# A minibinder against a sponge HIRAN domain

The target was a HIRAN domain-containing protein from Amphimedon queenslandica, possibly just one domain of it.

Target sequence: MATSASSSTMSEFSVQSYIRGYHAYMHMWEPFVGEQIQLKKEPDNPHDRFSVAVEKNGLIVGHIPYNLAPTVSAFLSRPRNSGVAEVTGSKVNRGAGYGLEIPCTYKFYGPKPYIDKLKTIFSNLNCDGVL

Starting binder, 94 residues: MEEDEELKKKLKELKEEVKVAAFLLAEKNPEVDKDELFEFVFGALVGELAISLEEFKKTKLDLSEEELKEKVEKNKDKYLDIVEFYDLMTSEDD

Predicted starting complex, target first:
């Protein structure tokens, strides 16, 4: 029968991060703080099968960081799961070779069991800058 | 260089973990491309490294298939969260 996730209350989970690739899209879009932009999977992207675009009015205006993309792409595979990027600041170059980025909060929505699993995986990510 | 050797050791340990977890996923998902599962596990377990996935893949790891299977059996419970995550997100039921 259906998983317990399909009967659950909708929940939310957020992480602070960046929208990448802004230097390629800055002529199309000037972000403002509080602006929310939809996340959309790009399963047909020949360079990254897990790529997740930040999409405004049908146009790609950036991408989620590569290291988050596989987890978020899998989460977005479910029809009731969704996500947005909420702009939190002005464009920056952090000097890590990523070019211009937009600071944001990624907000994820879905039934509680899916959100709980997403939280667990994000808590287990090895992102402490070991290198 | 001590720092360079310590980094190489850490990368080998991380690559071993990724290979073990990817093997567990591949056992449950035999029709999914093994490279896809490796890349998924890298994102989910390794997170935001200072190096690229491409450089991570170049890390040399002397691990036989027999040793890999042994480590998989020994460490099944360690990777339960990522296996359950993948199964829940990719299941056909909603």
């Amino acid at each position: 029968m259906a998983t317990s996730a399909s009967s659950s209350t909708m929940s939310e989970f957020s992480v602070q991060s960046y929208i990448r690739g802004y230097h390629a899209y800055m002529h199309m879009w000037e972000p403002f703080v509080g602006e929310q932009i939809q996340l959309k999977k790009e399963p047909d992207n020949p360079h990254d099968r897990f790529s997740v675009a930040v999409e405004k009015n049908g146009l790609i205006v950036g991408h989620i960081p590569y290291n988050l993309a596989p987890t978020v792409s899998a989460f977005l595979s479910r029809p009731r799961n969704s996500g947005v990027a909420e702009v939190t600041g002005s464009k920056v170059n952090r000097g890590a070779g990523y070019g211009l980025e937009i600071p944001c909060t990624y907000k994820f929505y879905g039934p509680k069991p899916y959100i709980d699993k997403l939280k667990t995986i994000f808590s287990n990510l090895n992102c402490d800058g070991v290198l | 260089m001590e720092e360079d050797e310590e980094l190489k050791k850490k990368l080998k340990e991380l690559k071993e973990e990724v290979k073990v977890a990817a093997f567990l996923l591949a056992e449950k998902n035999p029709e999914v491309d093994k490279d896809e599962l490796f890349e998924f596990v890298f994102g989910a377990l390794v997170g935001e490294l200072a190096i690229s996935l491409e450089e991570f893949k170049k890390t040399k790891l002397d691990l036989s298939e027999e040793e890999l299977k042994e480590k998989v059996e020994k460490n099944k419970d360690k990777y339960l969260d990522i296996v359950e995550f993948y199964d829940l997100m990719t299941s056909e039921d909603d």

All structures and outcomes here were computed rather than measured, and real binding may differ.

The site centred on the target's helical stretches Tyr66–Ser77 and Pro113–Asn124, bordered by loops carrying Arg49, Phe50 and Arg78. The binder's helix 2 lay against target Phe50, Asn67 and Pro70, while its helix 4 met target Ala74, Tyr114 and Ile121. Each variant was built on the best design so far and compared with it, and its swaps were kept only if it did better.

## Helix 2 beside target Arg49 and Phe50

The variant with methionine in place of Phe40 and serine in place of Thr90 was predicted to be far less able to bind. It had no reliable placement on the target. Phe40 had packed against target Phe50 and Pro70, whereas Thr90 only grazed target Arg78, making the lost ring the likelier cause.

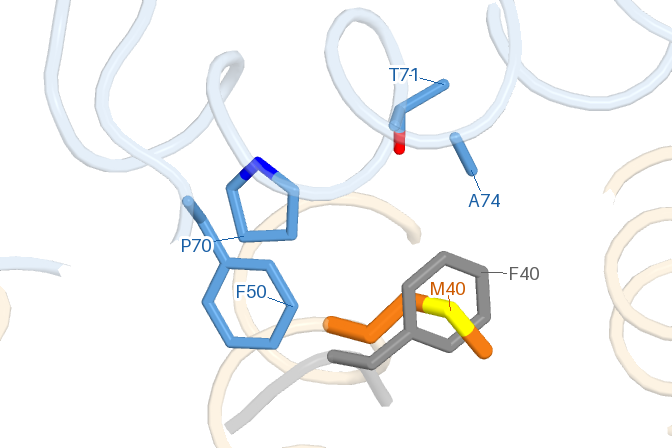
Methionine in place of Phe40 near target Phe50 and Pro70, with the old side chain gray, the new one orange and target residues blue. The close-ups each come from a single predicted structure, whose polar contacts are dashed; some don't hold up in repeat predictions, and the text doesn't count them.

The predicted effect of alanine in place of both Glu36 and Ile82, with glutamate in place of Asp93, was much weaker binding. Ala36 could not keep the salt bridge to target Arg49, and position 93 lost its backbone hydrogen bond to target Arg78. Either loss may have mattered.

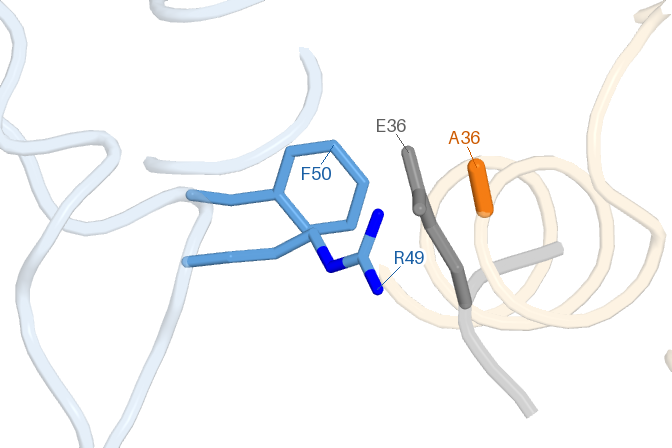
Alanine in place of Glu36, by target Arg49 and Phe50.

Leucine in place of Phe40, with glutamate in place of both Phe42 and Asp94, sharply impaired predicted binding, leaving the docking uncertain. Leucine lacks the flat ring that had met target Phe50, though the other swaps altered residues touching target Tyr66 and Arg78.

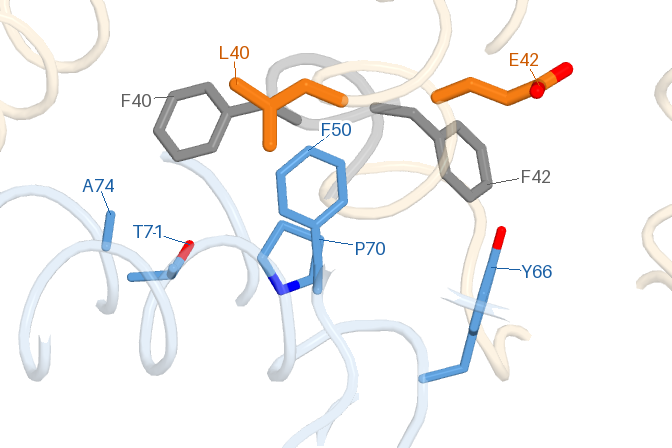
Leucine in place of Phe40 and glutamate in place of Phe42, by target Phe50, Tyr66 and Pro70.

## Around target Asn67

After isoleucine in place of Val46, glutamine in place of Glu48 and proline in place of Leu53, the modelled interface was plausibly less stable. Neutral Gln48 lost the salt bridge to target Arg20 and only brushed target Asn67. Pro53 still met target Tyr66, but proline can strain a helix. Position 46 stayed off the interface.

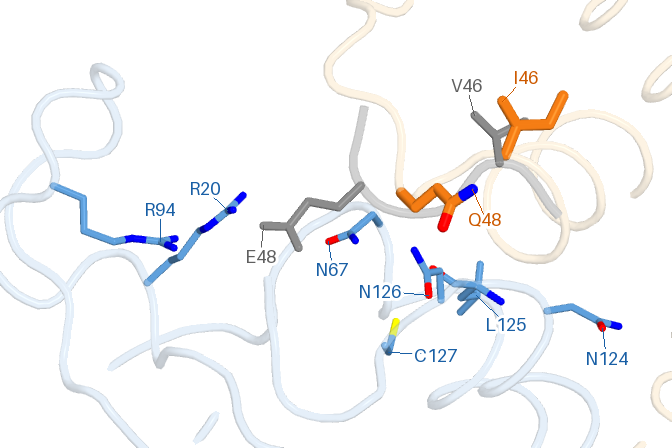
Glutamine in place of Glu48 and isoleucine in place of Val46, with target Arg20 and Asn67.

Aspartate in place of Glu48 and phenylalanine in place of Leu88 were expected to leave the binder better able to bind, and both were kept. Asp48 stayed against target Asn67 without the Arg20 salt bridge, so that bridge appeared dispensable. Phe88 added target Pro113 to its contacts with Tyr114 and Lys117, and binder Phe42 settled against target Tyr66. Either swap could have helped.

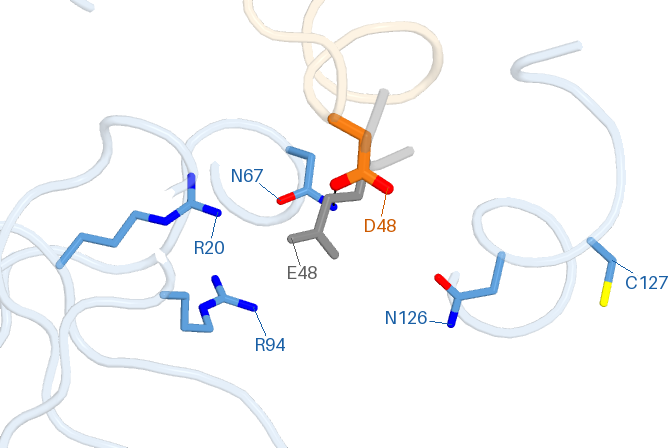
Aspartate in place of Glu48, by target Arg20 and Asn67.

With histidine in place of Glu31, isoleucine in place of Ala44 and glycine in place of Ala50, predicted binding became stronger, and all were carried forward. Only position 44 touched the target: its larger hydrophobic side chain now packed against target Leu125, a plausible but unisolated source of the gain. Binder Glu36 also reached target Phe50.

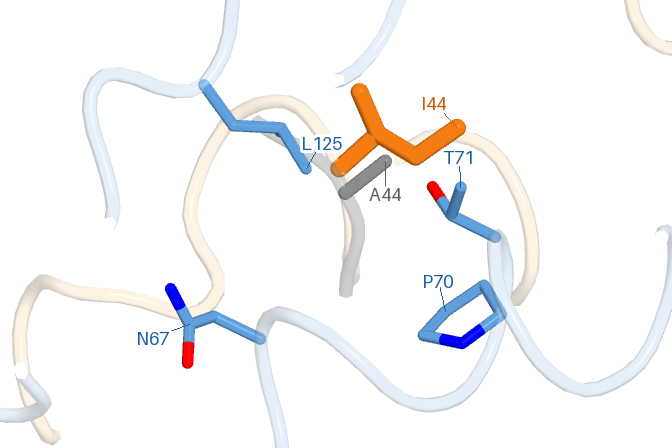
Isoleucine in place of Ala44, by target Thr71 and Leu125.

Isoleucine in place of both Phe40 and Gly43 greatly impaired modelled binding. Ile43 gained packing against target Phe50, Tyr66, Asn67 and Pro70. However, position 40 lost target Pro70, binder Phe42 lost target Tyr66, and binder Ile44 lost target Leu125. New contacts in one place did not guarantee a better interface.

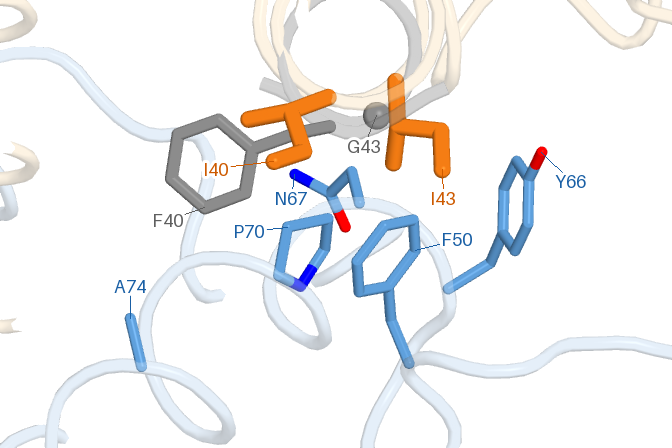
Isoleucine in place of Gly43 and Phe40, by target Phe50, Tyr66 and Pro70.

## Helix 4 and the middle of helix 2

Following valine in place of Ile82, arginine in place of Met89 and proline in place of Glu92, the computed interface was plausibly far less stable. Arg89 touched target Phe50 and Ala74 but left Phe75 and Tyr114, suggesting that charge suited methionine's aromatic surroundings poorly. Val82 loosened from target Ile121, while Pro92 gained a backbone hydrogen bond to target Arg78.

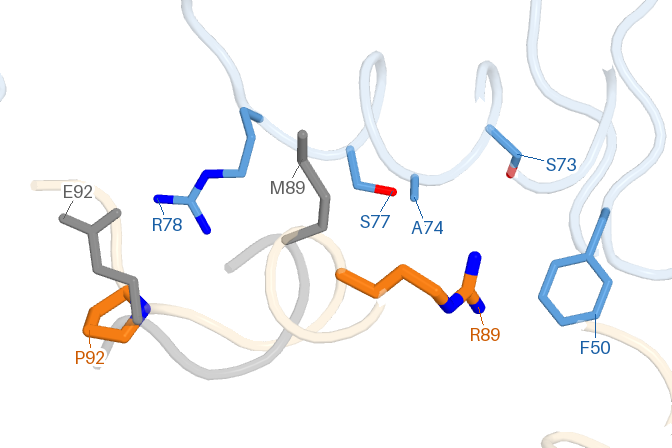
Arginine in place of Met89 and proline in place of Glu92, by target Phe50, Ala74 and Arg78, with the old binder overlaid on the new pose.

Isoleucine in place of Phe40, aspartate in place of Gly47 and arginine in place of Ile82 were predicted to leave the binder far less able to bind. No dependable arrangement emerged. Besides removing the ring, these swaps put charges where the binder had approached target Tyr66 and Ile121.

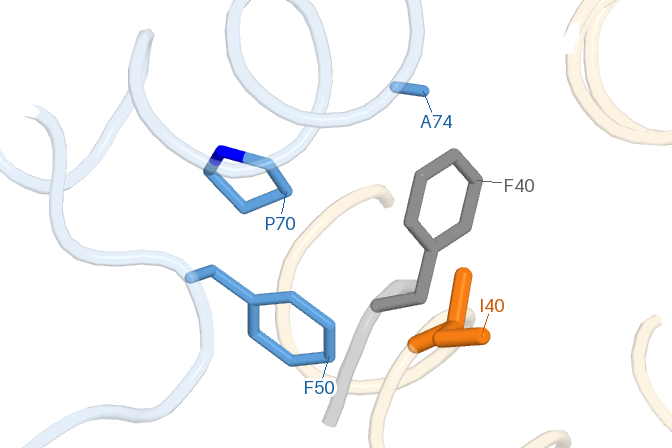
Isoleucine in place of Phe40, by target Phe50, Pro70 and Ala74.

The expected effect of glutamate in place of Gly43 and isoleucine in place of Phe88 was much weaker binding, with no trustworthy complex. Glu43 may have buried a charge near target Pro70, and isoleucine, branched close to the backbone, may have fitted target Tyr114 poorly.

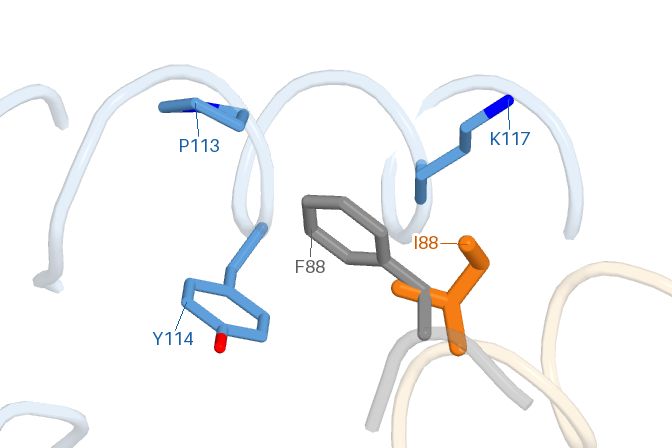
Isoleucine in place of Phe88, by target Pro113, Tyr114 and Lys117.

Isoleucine in place of both Leu53 and Phe85, with histidine in place of Asp81, severely impaired predicted binding and left the binder's position unresolved. Phe85 had nestled among target Thr71, Ala74, Lys117, Leu118 and Ile121, a pocket isoleucine might underfill. Asp81's hydrogen bond to target Asn124 was also at stake.

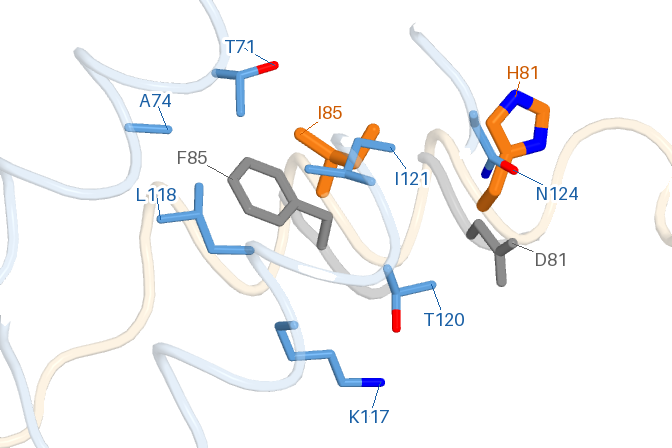
Isoleucine in place of Phe85 and histidine in place of Asp81, overlaid on the earlier pose, by target Leu118, Ile121 and Asn124.

With isoleucine in place of Gly43, leucine in place of Gly47 and leucine in place of Phe88, the modelled interface was plausibly more stable, and this became the best design so far. The new side chains seemingly filled space the glycines had left: Ile43 met target Phe50, Tyr66, Asn67 and Pro70, and Leu47 met target Tyr66, Asn67 and Val130. Binder Asp48 gained hydrogen bonds to target Asn67 and the Asn126 backbone, and binder Ile44 shifted to target Ile121. The restored Leu88 gave up target Pro113. Ile43's earlier setback may therefore have reflected the accompanying loss of Phe40.

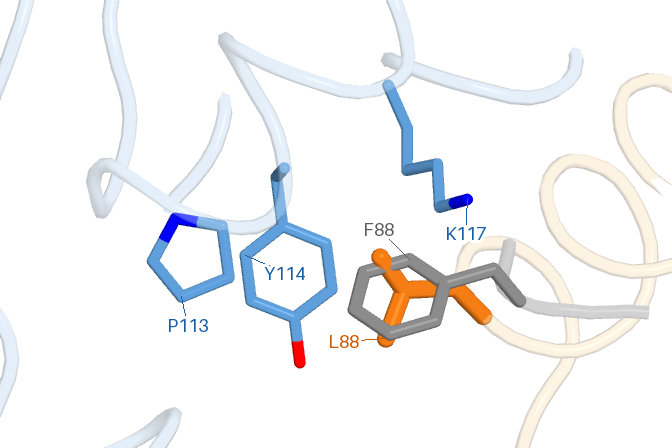
Leucine in place of Phe88, by target Pro113, Tyr114 and Lys117.

## The hydrophobic patches and their polar rims

Glutamate in place of both Met89 and Asp94 was expected to leave the binder much less able to bind, and no convincing fit was found. Asp94 had by then only skimmed target Arg78, so suspicion fell on the charge introduced beside target Phe75 and Tyr114.

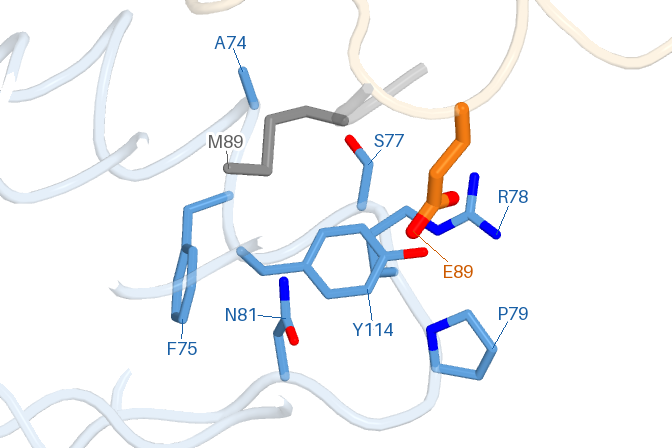
Glutamate in place of Met89, overlaid on the earlier pose, by target Ala74, Phe75 and Tyr114.

Alanine in place of both Phe85 and Glu92 was predicted to make binding far weaker, and the docking became unreliable. Glu92 had been peripheral, whereas a methyl group at 85 would leave the pocket by target Leu118 and Ile121 largely empty.

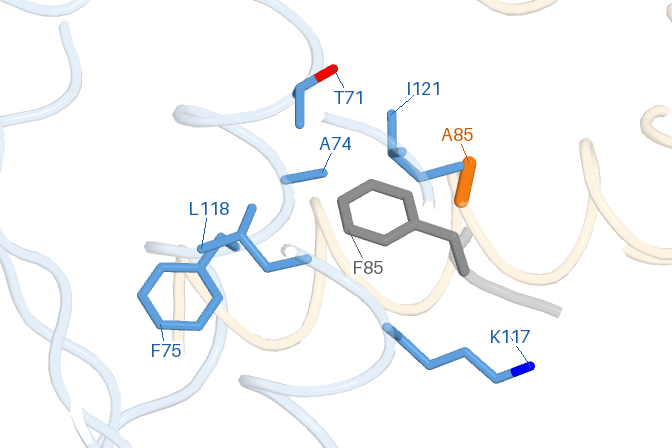
Alanine in place of Phe85, overlaid on the earlier pose, by target Ala74, Leu118 and Ile121.

Isoleucine in place of Phe40, methionine in place of Ile43 and asparagine in place of Asp81 greatly impaired computed binding, leaving no credible placement. Phe40 and Ile43 had shared target Phe50 and Pro70, so changing both may have undone that patch. Asp81 had rested against target Thr120.

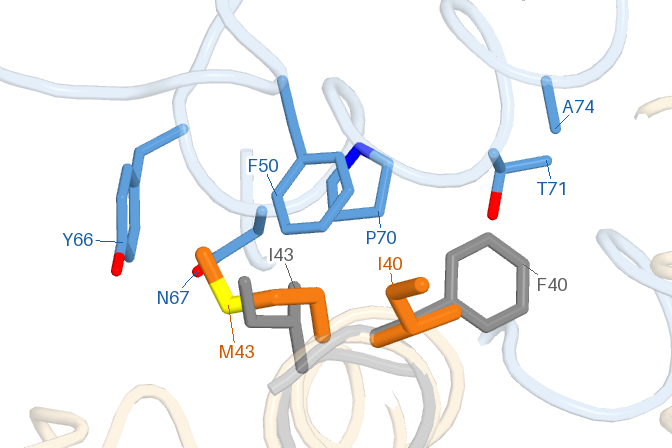
Methionine in place of Ile43 and isoleucine in place of Phe40, by target Phe50, Tyr66 and Pro70.

After isoleucine in place of Phe40, arginine in place of Asp48 and histidine in place of Leu53, the modelled interface was plausibly much less stable. Ile40 again missed target Pro70. Long, positive Arg48 lost aspartate's hydrogen bonds and only grazed target Asp128. Binder Asp33 and Glu39 also lost their salt bridges to target Arg49.

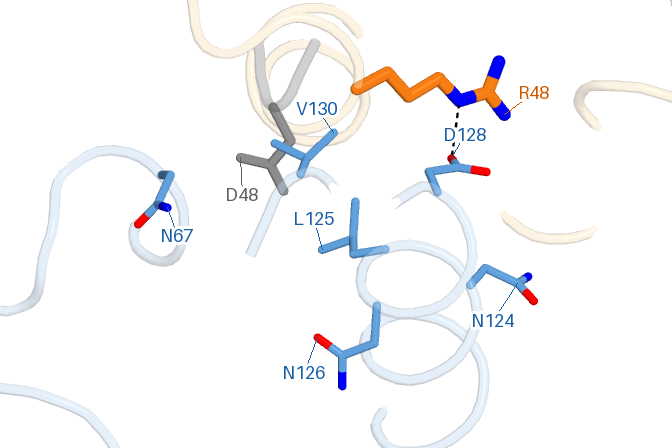
Arginine in place of Asp48, by target Asn67, Asn126 and Asp128.

Aspartate in place of Glu39, with tryptophan in place of both Leu47 and Glu84, was predicted to leave the binder far less able to bind. Its placement was doubtful. Asp39 may have fallen short of target Arg49, Trp47 may have crowded target Tyr66, and Trp84 could not form a salt bridge with target Lys117.

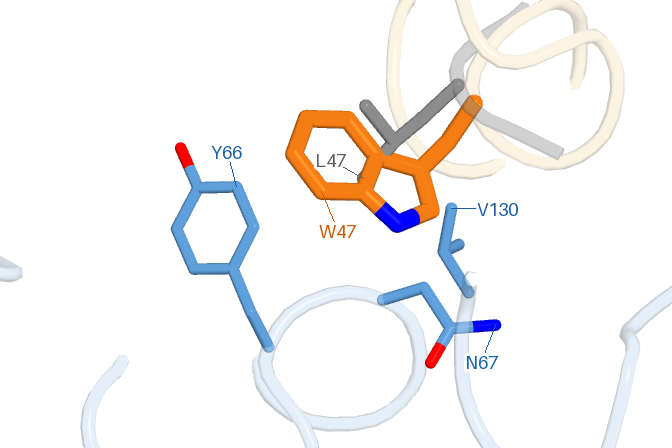
Tryptophan in place of Leu47, overlaid on the earlier pose, by target Tyr66, Asn67 and Val130.

The computed effect of methionine in place of Ile82, tryptophan in place of Met89 and aspartate in place of Ser91 was much weaker binding, without a well-defined complex. Rigid tryptophan was perhaps too bulky beside target Phe75. Ser91 had bonded to target Arg78 through backbone, so its contact did not explain the decline.

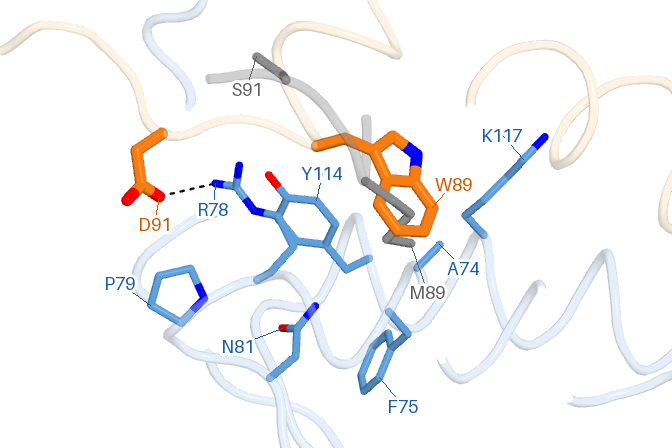
Tryptophan in place of Met89 and aspartate in place of Ser91, by target Phe75, Arg78 and Tyr114.

Isoleucine in place of Phe40, phenylalanine in place of Ile82 and aspartate in place of Met89 heavily impaired predicted binding, and the docking was uncertain. Both helices probably suffered, with the ring gone from beside target Pro70 and a charge placed near target Phe75.

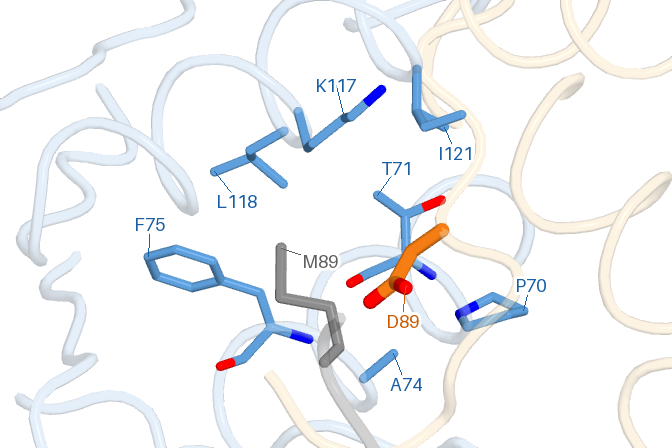
Aspartate in place of Met89, overlaid on the earlier pose, by target Ala74 and Phe75.

## The complete interface

The best design overall carried His31, Ile43, Ile44, Leu47, Asp48 and Gly50. It was confidently modelled and predicted to bind far better than the starting binder.

Final sequence: MEEDEELKKKLKELKEEVKVAAFLLAEKNPHVDKDELFEFVFIILVLDLGISLEEFKKTKLDLSEEELKEKVEKNKDKYLDIVEFYDLMTSEDD

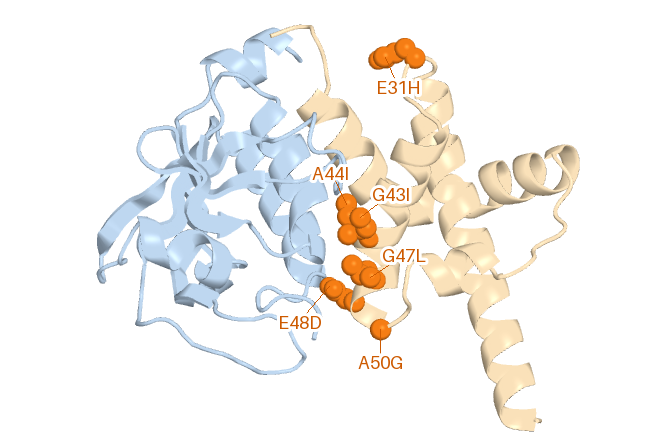
The final complex, with the target pale blue, the binder pale orange and side chains that differ from the start as orange spheres.

Since swaps always came in groups, each position's role remains an inference. On helix 2, the predictions favored an aromatic ring at 40 against target Phe50 and Pro70, and medium hydrophobic side chains at 43, 44 and 47 towards target Tyr66, Ile121 and Val130. A short acid at 48 suited target Asn67 and Asn126. On helix 4, they favored phenylalanine at 85 by target Leu118 and Ile121, leucine or phenylalanine at 88 by target Tyr114, and flexible, nonpolar methionine at 89 by target Phe75. At the rim, binder acids at 33, 36 and 39 paired with target Arg49, and one at 84 with target Lys117.

The predictions argued against giving up the rings at 40 or 85, putting charge at 43, 47 or 89, fitting tryptophan at 47 or 89, and reversing the charge at 48.